Biochemist: The site on this LprI family lysozyme inhibitor from Pseudomonadaceae mixes greasy side chains with acids and bases on a helical surface. How does a binder cover the first while satisfying the others?

The target: MYRKSAATFFLAGAFAGVAHAASMKESICNSASNEGEMYQCLKHQLNTADSTLNKSYKTLVARYKNNGTQQAQGAKPQDIYLKKAQIAWIRFRDESCDFETYEAITGSGFGTIYTACLLEKTLERVNYLQWYVEHP

The starting minibinder: MTSKSSLLQFLVIFLSSGSGEDLRALARLVREQAERIGASPEEVARIFRRAKRESDDPEEAAEKIAEEFGSPEAAELYRRLAR

Predicted starting complex, target first:
């Protein structure tokens, strides 16, 4: 039996996947007392982060659409580059989390560990886009 | 490994895109992601509705979908999925 108590499913480990879950437990899901509560917290936080990310993306696309000055210099509108970067980032996040959580894939806490990876990387991307939102 | 988060994000990009040839590629990407996660039609509709809320005007997006797939039936399907 892998699972003993809520505390033991978040063992301090050297593996990146376990580190993501430990980081989120320490920072924004510190009230969770077991794996189920941890998973629900991470899922909720990821939903919130997704909304912030998507709204930030929409704001930036609308701001940079048809940037005529850059087209006069042969470049595409800036929103096109942002779109390409966002598509690449989604793929980068997914593949990175597959890589970083690989050793946890057969464990009972994999869903929690994987969701923590997605959340941490999504929050990083939110910070990246928010800088541009706040600096027009 | 594909997630509902990724499907939502691709849908927001798709619905926020202008016209052009990349709409067809984005539509295929969204369909492939939905198929990979095995989402039910109801789940896809919920994610699509959320994406419409978080992207822009849903009616303009539905019109662009109809143009890309060449049929009013496709547009009506996406509108129903978003409701």

Structural biologist: It lays its first helix across them, offering both polar and hydrophobic side chains. All the structures and binding outcomes here are computed, not measured.

Biochemist: What does changing the binder's isoleucine 13 to glutamine do?

Structural biologist: The mutant is predicted to bind far worse. Ile13, in the first helix, nestles among the target's Tyr57, Lys83, Gln86 and Ile87. With glutamine, no reliable complex emerges, perhaps because a polar amide suits those ring and carbon surfaces poorly.

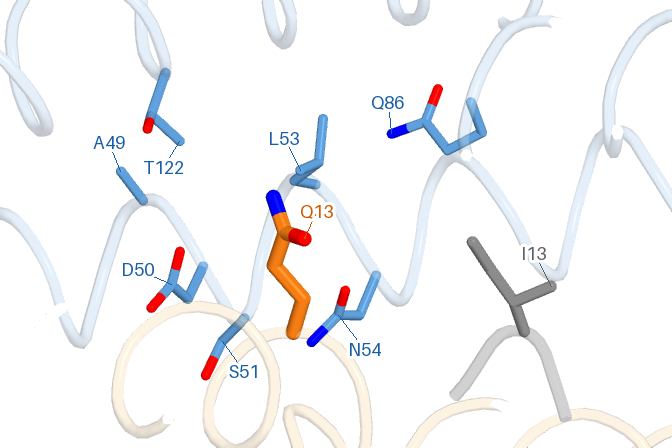
Isoleucine 13 to glutamine, overlaid on the earlier pose near the target's Leu53, Asn54 and Gln86, with old side chains gray, new ones orange and target residues blue. Only one of the repeated predictions is pictured each time, with dashes for its possible hydrogen bonds; some don't hold up in repeat predictions, and the text doesn't count them.

Biochemist: And serine 6 to asparagine, phenylalanine 10 to leucine, leucine 29 to methionine and aspartate 56 to glutamate?

Structural biologist: Predicted binding is much weaker, with no dependable pose. The binder's Ser6 normally hydrogen-bonds to the target's Arg93 and Asp94, and its Phe10 covers the target's Ile87 and Ile90. The other two positions are marginal contacts, but no replacement is isolated.

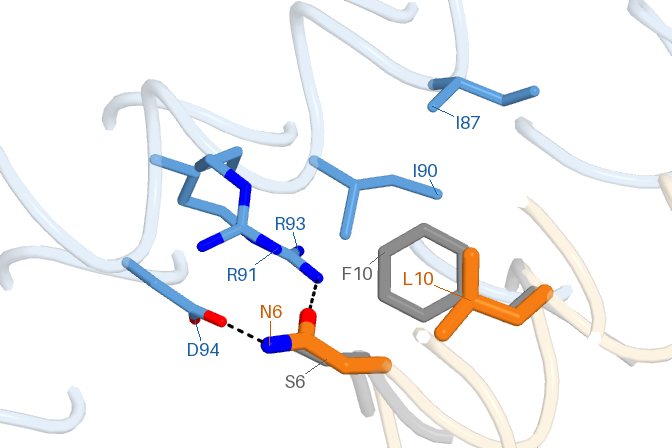
Serine 6 to asparagine and phenylalanine 10 to leucine, beside the target's Ile87, Ile90, Arg93 and Asp94.

Biochemist: What about serine 6 to isoleucine, with leucine 8, phenylalanine 10 and leucine 26 each to valine?

Structural biologist: That scores far below the baseline, and its placement is uncertain. The binder loses the Ser6 hydroxyl and shortens the side chains lying against the target's Asp50, Ile87 and Ile90. Beta-branched residues may also strain the helices.

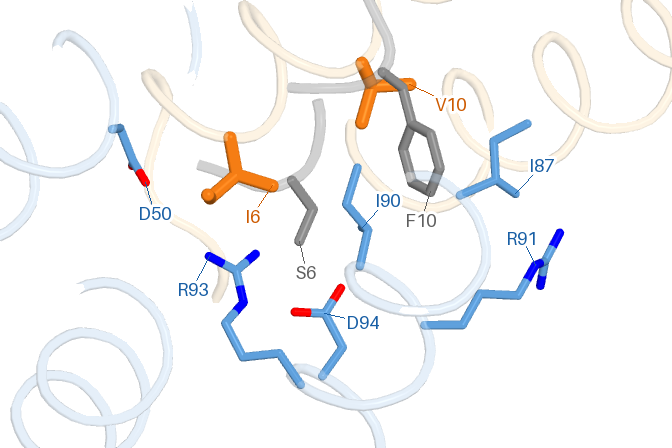
Serine 6 to isoleucine and phenylalanine 10 to valine, near the target's Ile87, Ile90, Arg93 and Asp94.

Biochemist: Serine 3 to asparagine, serine 5 to arginine, glutamine 9 to leucine and phenylalanine 10 to glycine?

Structural biologist: The calculation strongly disfavors them and cannot dock the mutant convincingly. In the baseline, the binder's Ser5 and Gln9 both hydrogen-bond to the target's Asp50. Leucine cannot, and glycine leaves no side chain to cover the target's isoleucines, so several causes are plausible.

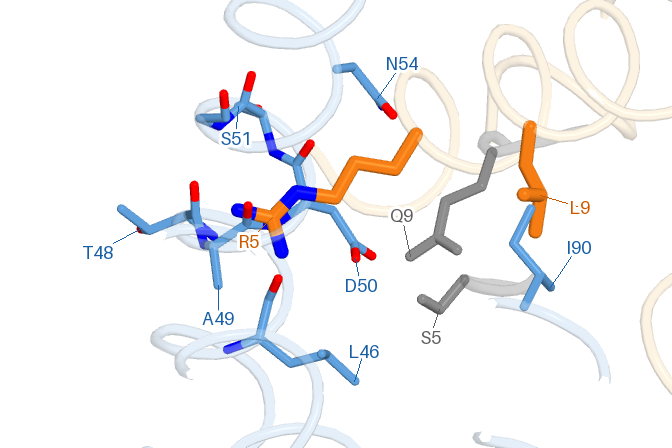
Glutamine 9 to leucine and serine 5 to arginine, overlaid on the earlier pose near the target's Leu46, Asp50 and Ile90.

Biochemist: How does isoleucine 13 to arginine fare?

Structural biologist: The modelled interaction gets far weaker, and the pose is unresolved. Arginine would bring positive charge near the target's Lys83, but neutral glutamine also scores poorly, so the likelier shared cause is losing a compact hydrophobic side chain.

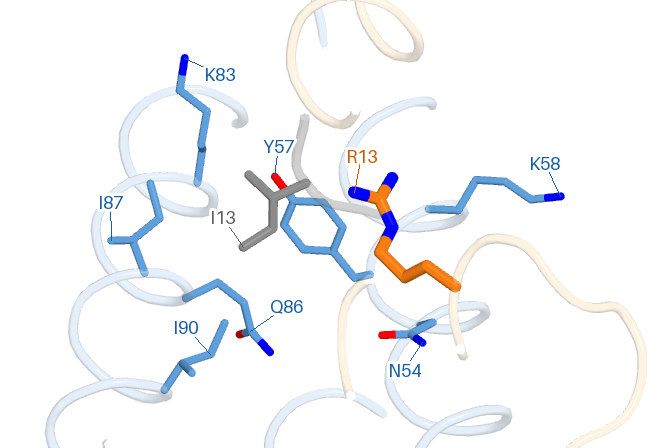
Isoleucine 13 to arginine, overlaid on the earlier pose near the target's Tyr57, Lys83, Gln86 and Ile87.

Biochemist: Glutamine 9 to lysine?

Structural biologist: It is predicted to bind much worse, without a trustworthy pose. The binder's Gln9 hydrogen-bonds to the target's Asp50 while resting against Leu53 and Ile90. Lysine could in principle pair with the acid, but this hydrophobic setting may suit a neutral amide better.

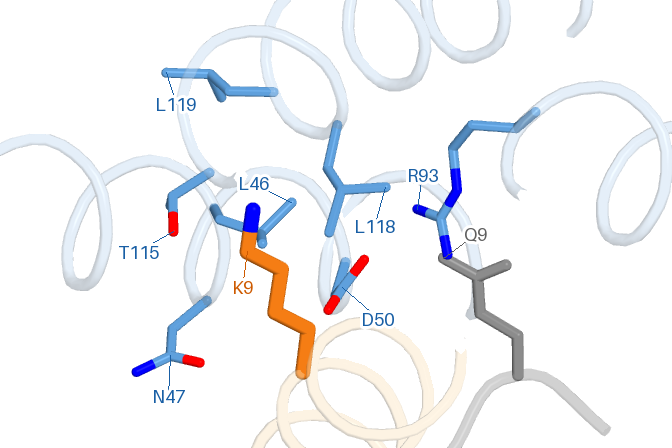
Glutamine 9 to lysine, overlaid on the earlier pose near the target's Leu46, Asp50 and Arg93.

Biochemist: Take serine 5 to aspartate, serine 6 to glutamate, leucine 26 to methionine and arginine 53 to leucine.

Structural biologist: Predicted binding is far weaker, and no clear arrangement appears. The binder's two serines bond to the target's Arg93, and to Asp50 and Asp94 respectively. Carboxylates might suit the arginine yet repel the aspartates, though the other replacements could contribute.

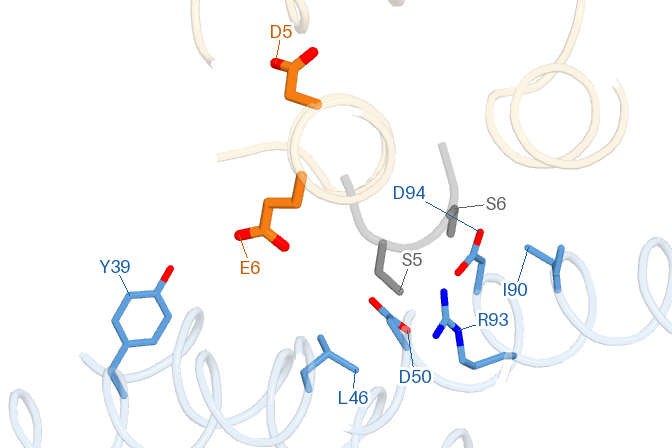
Serine 6 to glutamate and serine 5 to aspartate, overlaid on the earlier pose near the target's Asp50, Arg93 and Asp94.

Biochemist: What about glutamine 33 to alanine, proline 72 to serine, leucine 77 to arginine and tyrosine 78 to phenylalanine?

Structural biologist: This mutant scores above the baseline and takes its place, with all four replacements kept. They lie in the binder's second and fifth helices and a loop, and none steadily contacts the target before or after. Contacts don't explain the gain; an effect on the binder's own fold is possible.

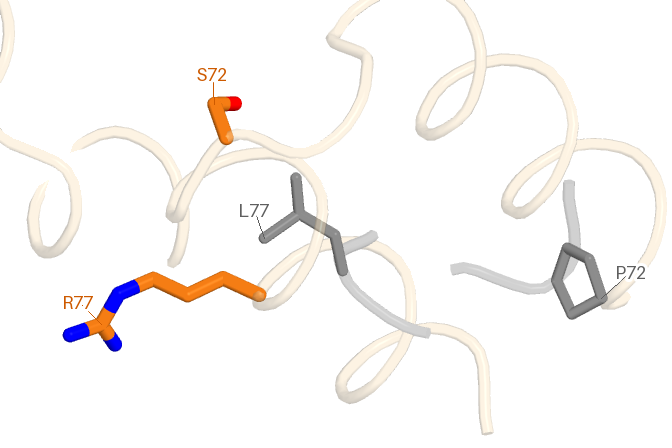
Proline 72 to serine and leucine 77 to arginine, with the old binder overlaid on the new pose and no target residue close enough to draw.

Biochemist: From there, phenylalanine 10 to leucine, alanine 33 to glutamine, serine 55 to alanine and glutamate 68 to isoleucine?

Structural biologist: They are heavily disfavored by the calculation. The binder's Leu10 still reaches the target's Ile87 and Ile90, but the pose moves. The binder's Met1 loses its backbone hydrogen bond to the target's Tyr114, and its Glu21 leaves the target's Ile80. New salt bridges to the target's Lys58 and Lys83 apparently don't compensate.

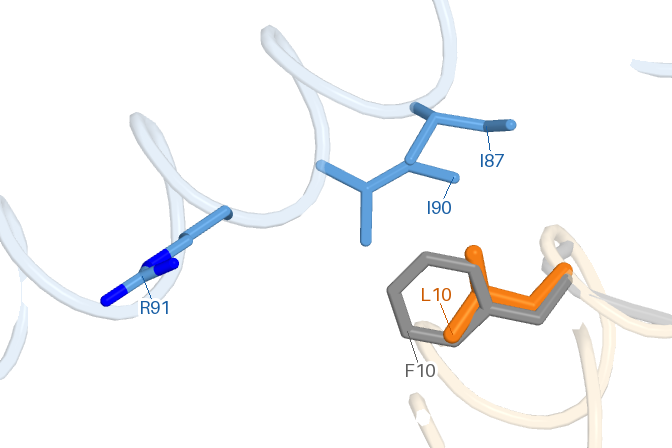
Phenylalanine 10 to leucine, beside the target's Ile87, Ile90 and Arg91.

Biochemist: And alanine 25 to glutamate?

Structural biologist: Predicted binding is stronger, so Glu25 joins the baseline. Alanine, in the binder's second helix, makes no lasting contact, whereas glutamate just grazes the target's Arg91. The binder's Arg28 also comes near that arginine. The acid may ease this crowding of positive charge, though no salt bridge to the target appears.

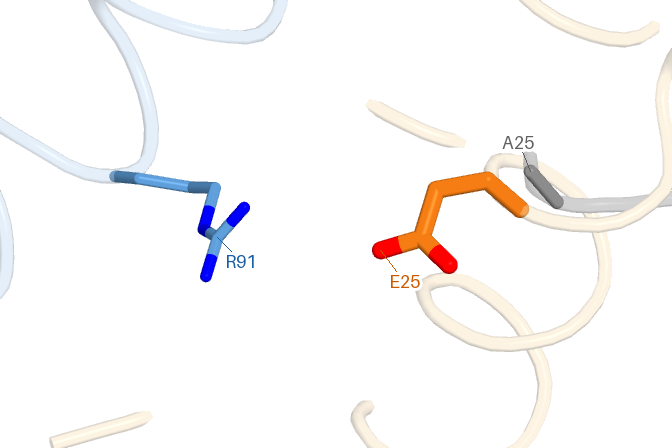
Alanine 25 to glutamate, near the target's Arg91.

Biochemist: Leucine 8 to lysine?

Structural biologist: The mutant is predicted to bind far worse. Lysine keeps leucine's contact with the target's Asp50, adding a salt bridge to it and a hydrogen bond to Asn47. However, the binder's Arg50 loses its hydrogen bonds to the target's Ser51 and Asn47 backbone. Lysine may be displacing a more useful neighbor.

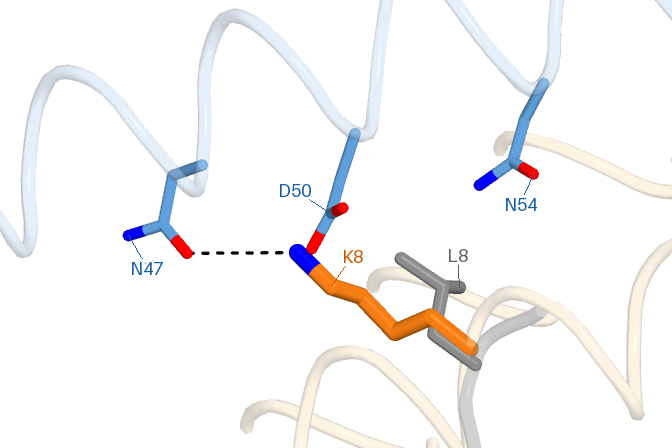
Leucine 8 to lysine, beside the target's Asn47, Asp50 and Asn54.

Biochemist: What of glutamate 21 to aspartate, arginine 24 to glutamate, leucine 26 to alanine and arginine 50 to glutamate?

Structural biologist: The modelled interaction gets much weaker. The binder's Glu21 loses its salt bridge to the target's Lys83 and its contact with Ile80, position 26 lets go of the target's Ile87, and the Arg50 hydrogen bonds vanish. The binder shifts, and its Met1 leaves its usual partners. These losses can't be weighed separately.

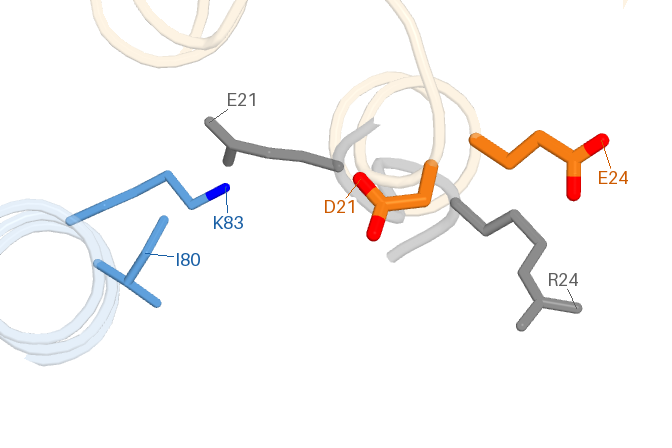
Glutamate 21 to aspartate and arginine 24 to glutamate, with the target's Ile80 and Lys83.

Biochemist: Serine 6 to valine, leucine 8 to phenylalanine, glutamine 9 to methionine and glutamate 21 to valine?

Structural biologist: That combination scores far below the baseline and finds no credible pose. Three polar side chains turn hydrophobic, removing partners for the target's Asp50, Lys83, Arg93 and Asp94. Covering charges without satisfying them is probably costly.

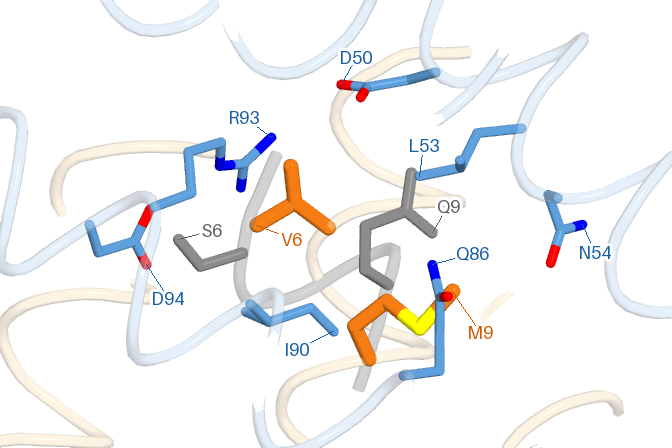
Glutamine 9 to methionine and serine 6 to valine, near the target's Asp50, Leu53, Arg93 and Asp94.

Biochemist: How about valine 12 to leucine, glutamate 21 to valine, arginine 53 to tyrosine and serine 55 to glutamine?

Structural biologist: Predicted binding is much weaker, with the docking left in doubt. The binder's Val12 sits against the target's Asn54, where leucine might crowd, and valine at 21 cannot pair with the target's Lys83. Positions 53 and 55 contribute little contact beforehand, but can't be excluded.

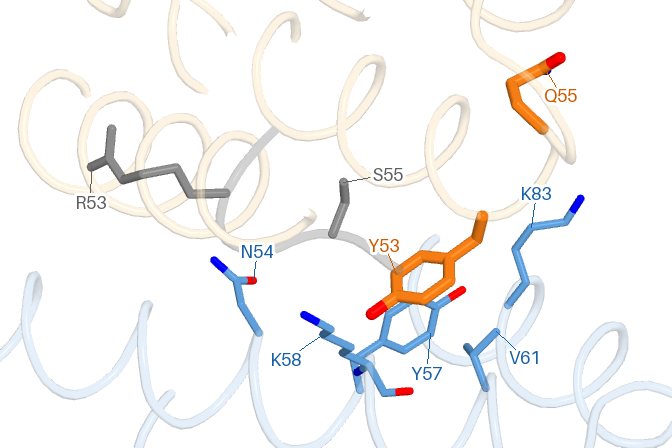
Arginine 53 to tyrosine and serine 55 to glutamine, overlaid on the earlier pose near the target's Asn54, Tyr57 and Lys58.

Biochemist: Serine 16 to aspartate?

Structural biologist: The calculation strongly disfavors it. The binder's Ser16 brushes the target's Tyr57 and Val61; aspartate skims Lys58, Val61 and Lys65 without forming a salt bridge. The target's Lys83 also switches from the binder's Glu21 to Asp22. An unpaired charge beside hydrophobic surface may be the cost, but these light contacts hardly explain its size.

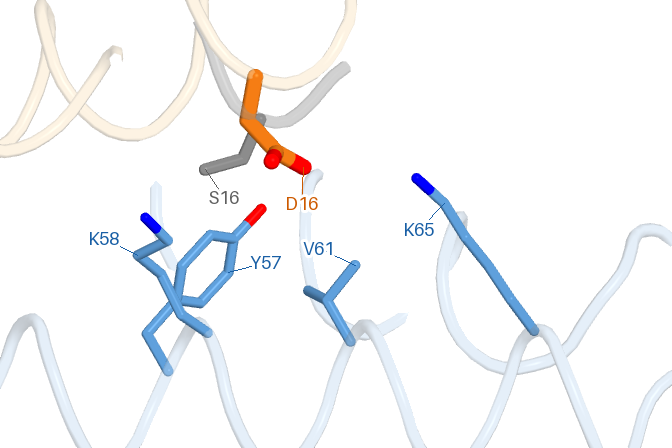
Serine 16 to aspartate, near the target's Tyr57, Lys58, Val61 and Lys65.

Biochemist: And threonine 2 to isoleucine?

Structural biologist: It is predicted to bind far worse. Either residue, in the binder's opening loop, only grazes the target's Asp94, yet the pose shifts. The binder's Met1 loses its hydrogen bond to the target's Tyr114, and Asp22 again replaces Glu21 at the target's Lys83. Threonine may help position the terminus.

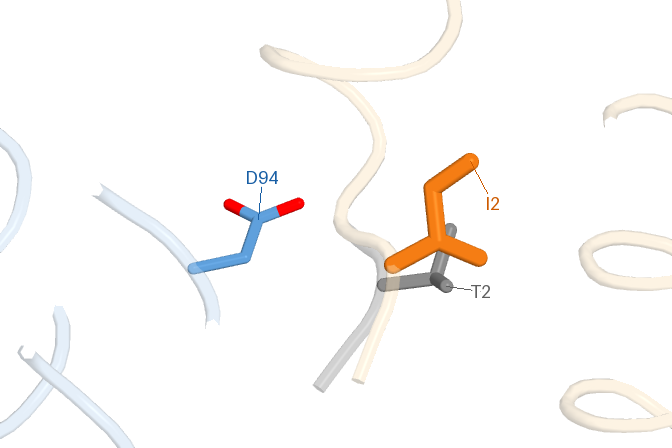
Threonine 2 to isoleucine, near the target's Asp94.

Biochemist: Serine 5 to arginine, serine 6 to glutamine, leucine 8 to tyrosine and phenylalanine 10 to arginine?

Structural biologist: The modelled interaction gets far weaker, and no pose is reliable. Both small hydroxyls give way to long side chains, and two arginines would lie near the target's Arg91 and Arg93, one replacing the ring against Ile90. Crowding and repulsion are both plausible.

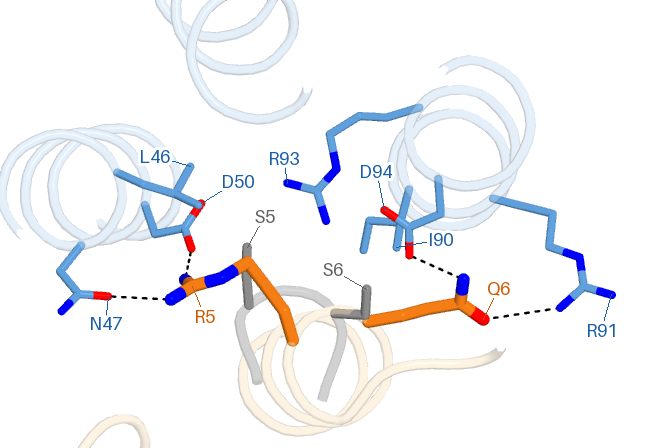
Serine 5 to arginine and serine 6 to glutamine, near the target's Asp50, Arg93 and Asp94.

Biochemist: Which design comes out best overall?

Structural biologist: The one carrying Glu25, Ala33, Ser72, Arg77 and Phe78. It is predicted to bind far better than the start, with a confidently modelled interface.

Its sequence: MTSKSSLLQFLVIFLSSGSGEDLRELARLVREAAERIGASPEEVARIFRRAKRESDDPEEAAEKIAEEFGSSEAAERFRRLAR

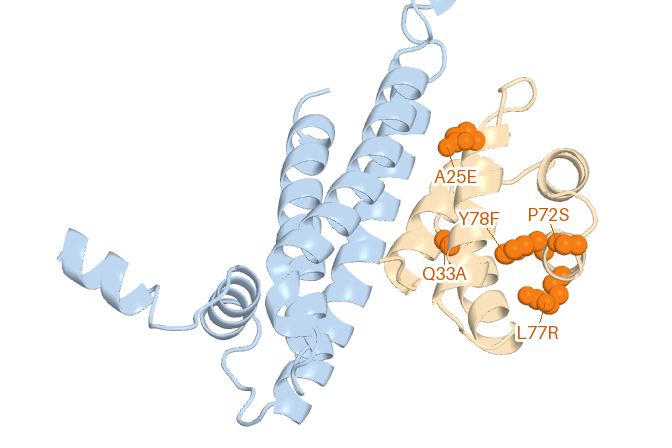
The final complex, with the target pale blue, the binder pale orange and side chains that differ from the start as orange spheres.

Biochemist: So what does this target want from a binder?

Structural biologist: The predictions favor keeping the first helix intact: hydrophobic Ile13 against the target's Tyr57 and Ile87, neutral Gln9 and Leu8 by its Asp50, and small Ser16 at the edge. Small hydroxyls at binder positions 5 and 6, Phe10 over the target's Ile90 and Val12 at its Asn54 also look useful, though they are only changed in groups.

Around that helix, the favored pose has the binder's Met1 against the target's Phe110 and Tyr114, with Thr2 retained, Glu21 paired with the target's Lys83, Leu26 on its Ile87 and Arg50 bonded to its Asn47 and Ser51. An acid at binder position 25, near the target's Arg91, is favored too. The predictions argue against glutamine or arginine at 13, new charges at 8, 9 or 16, and gaining a salt bridge at the expense of established contacts.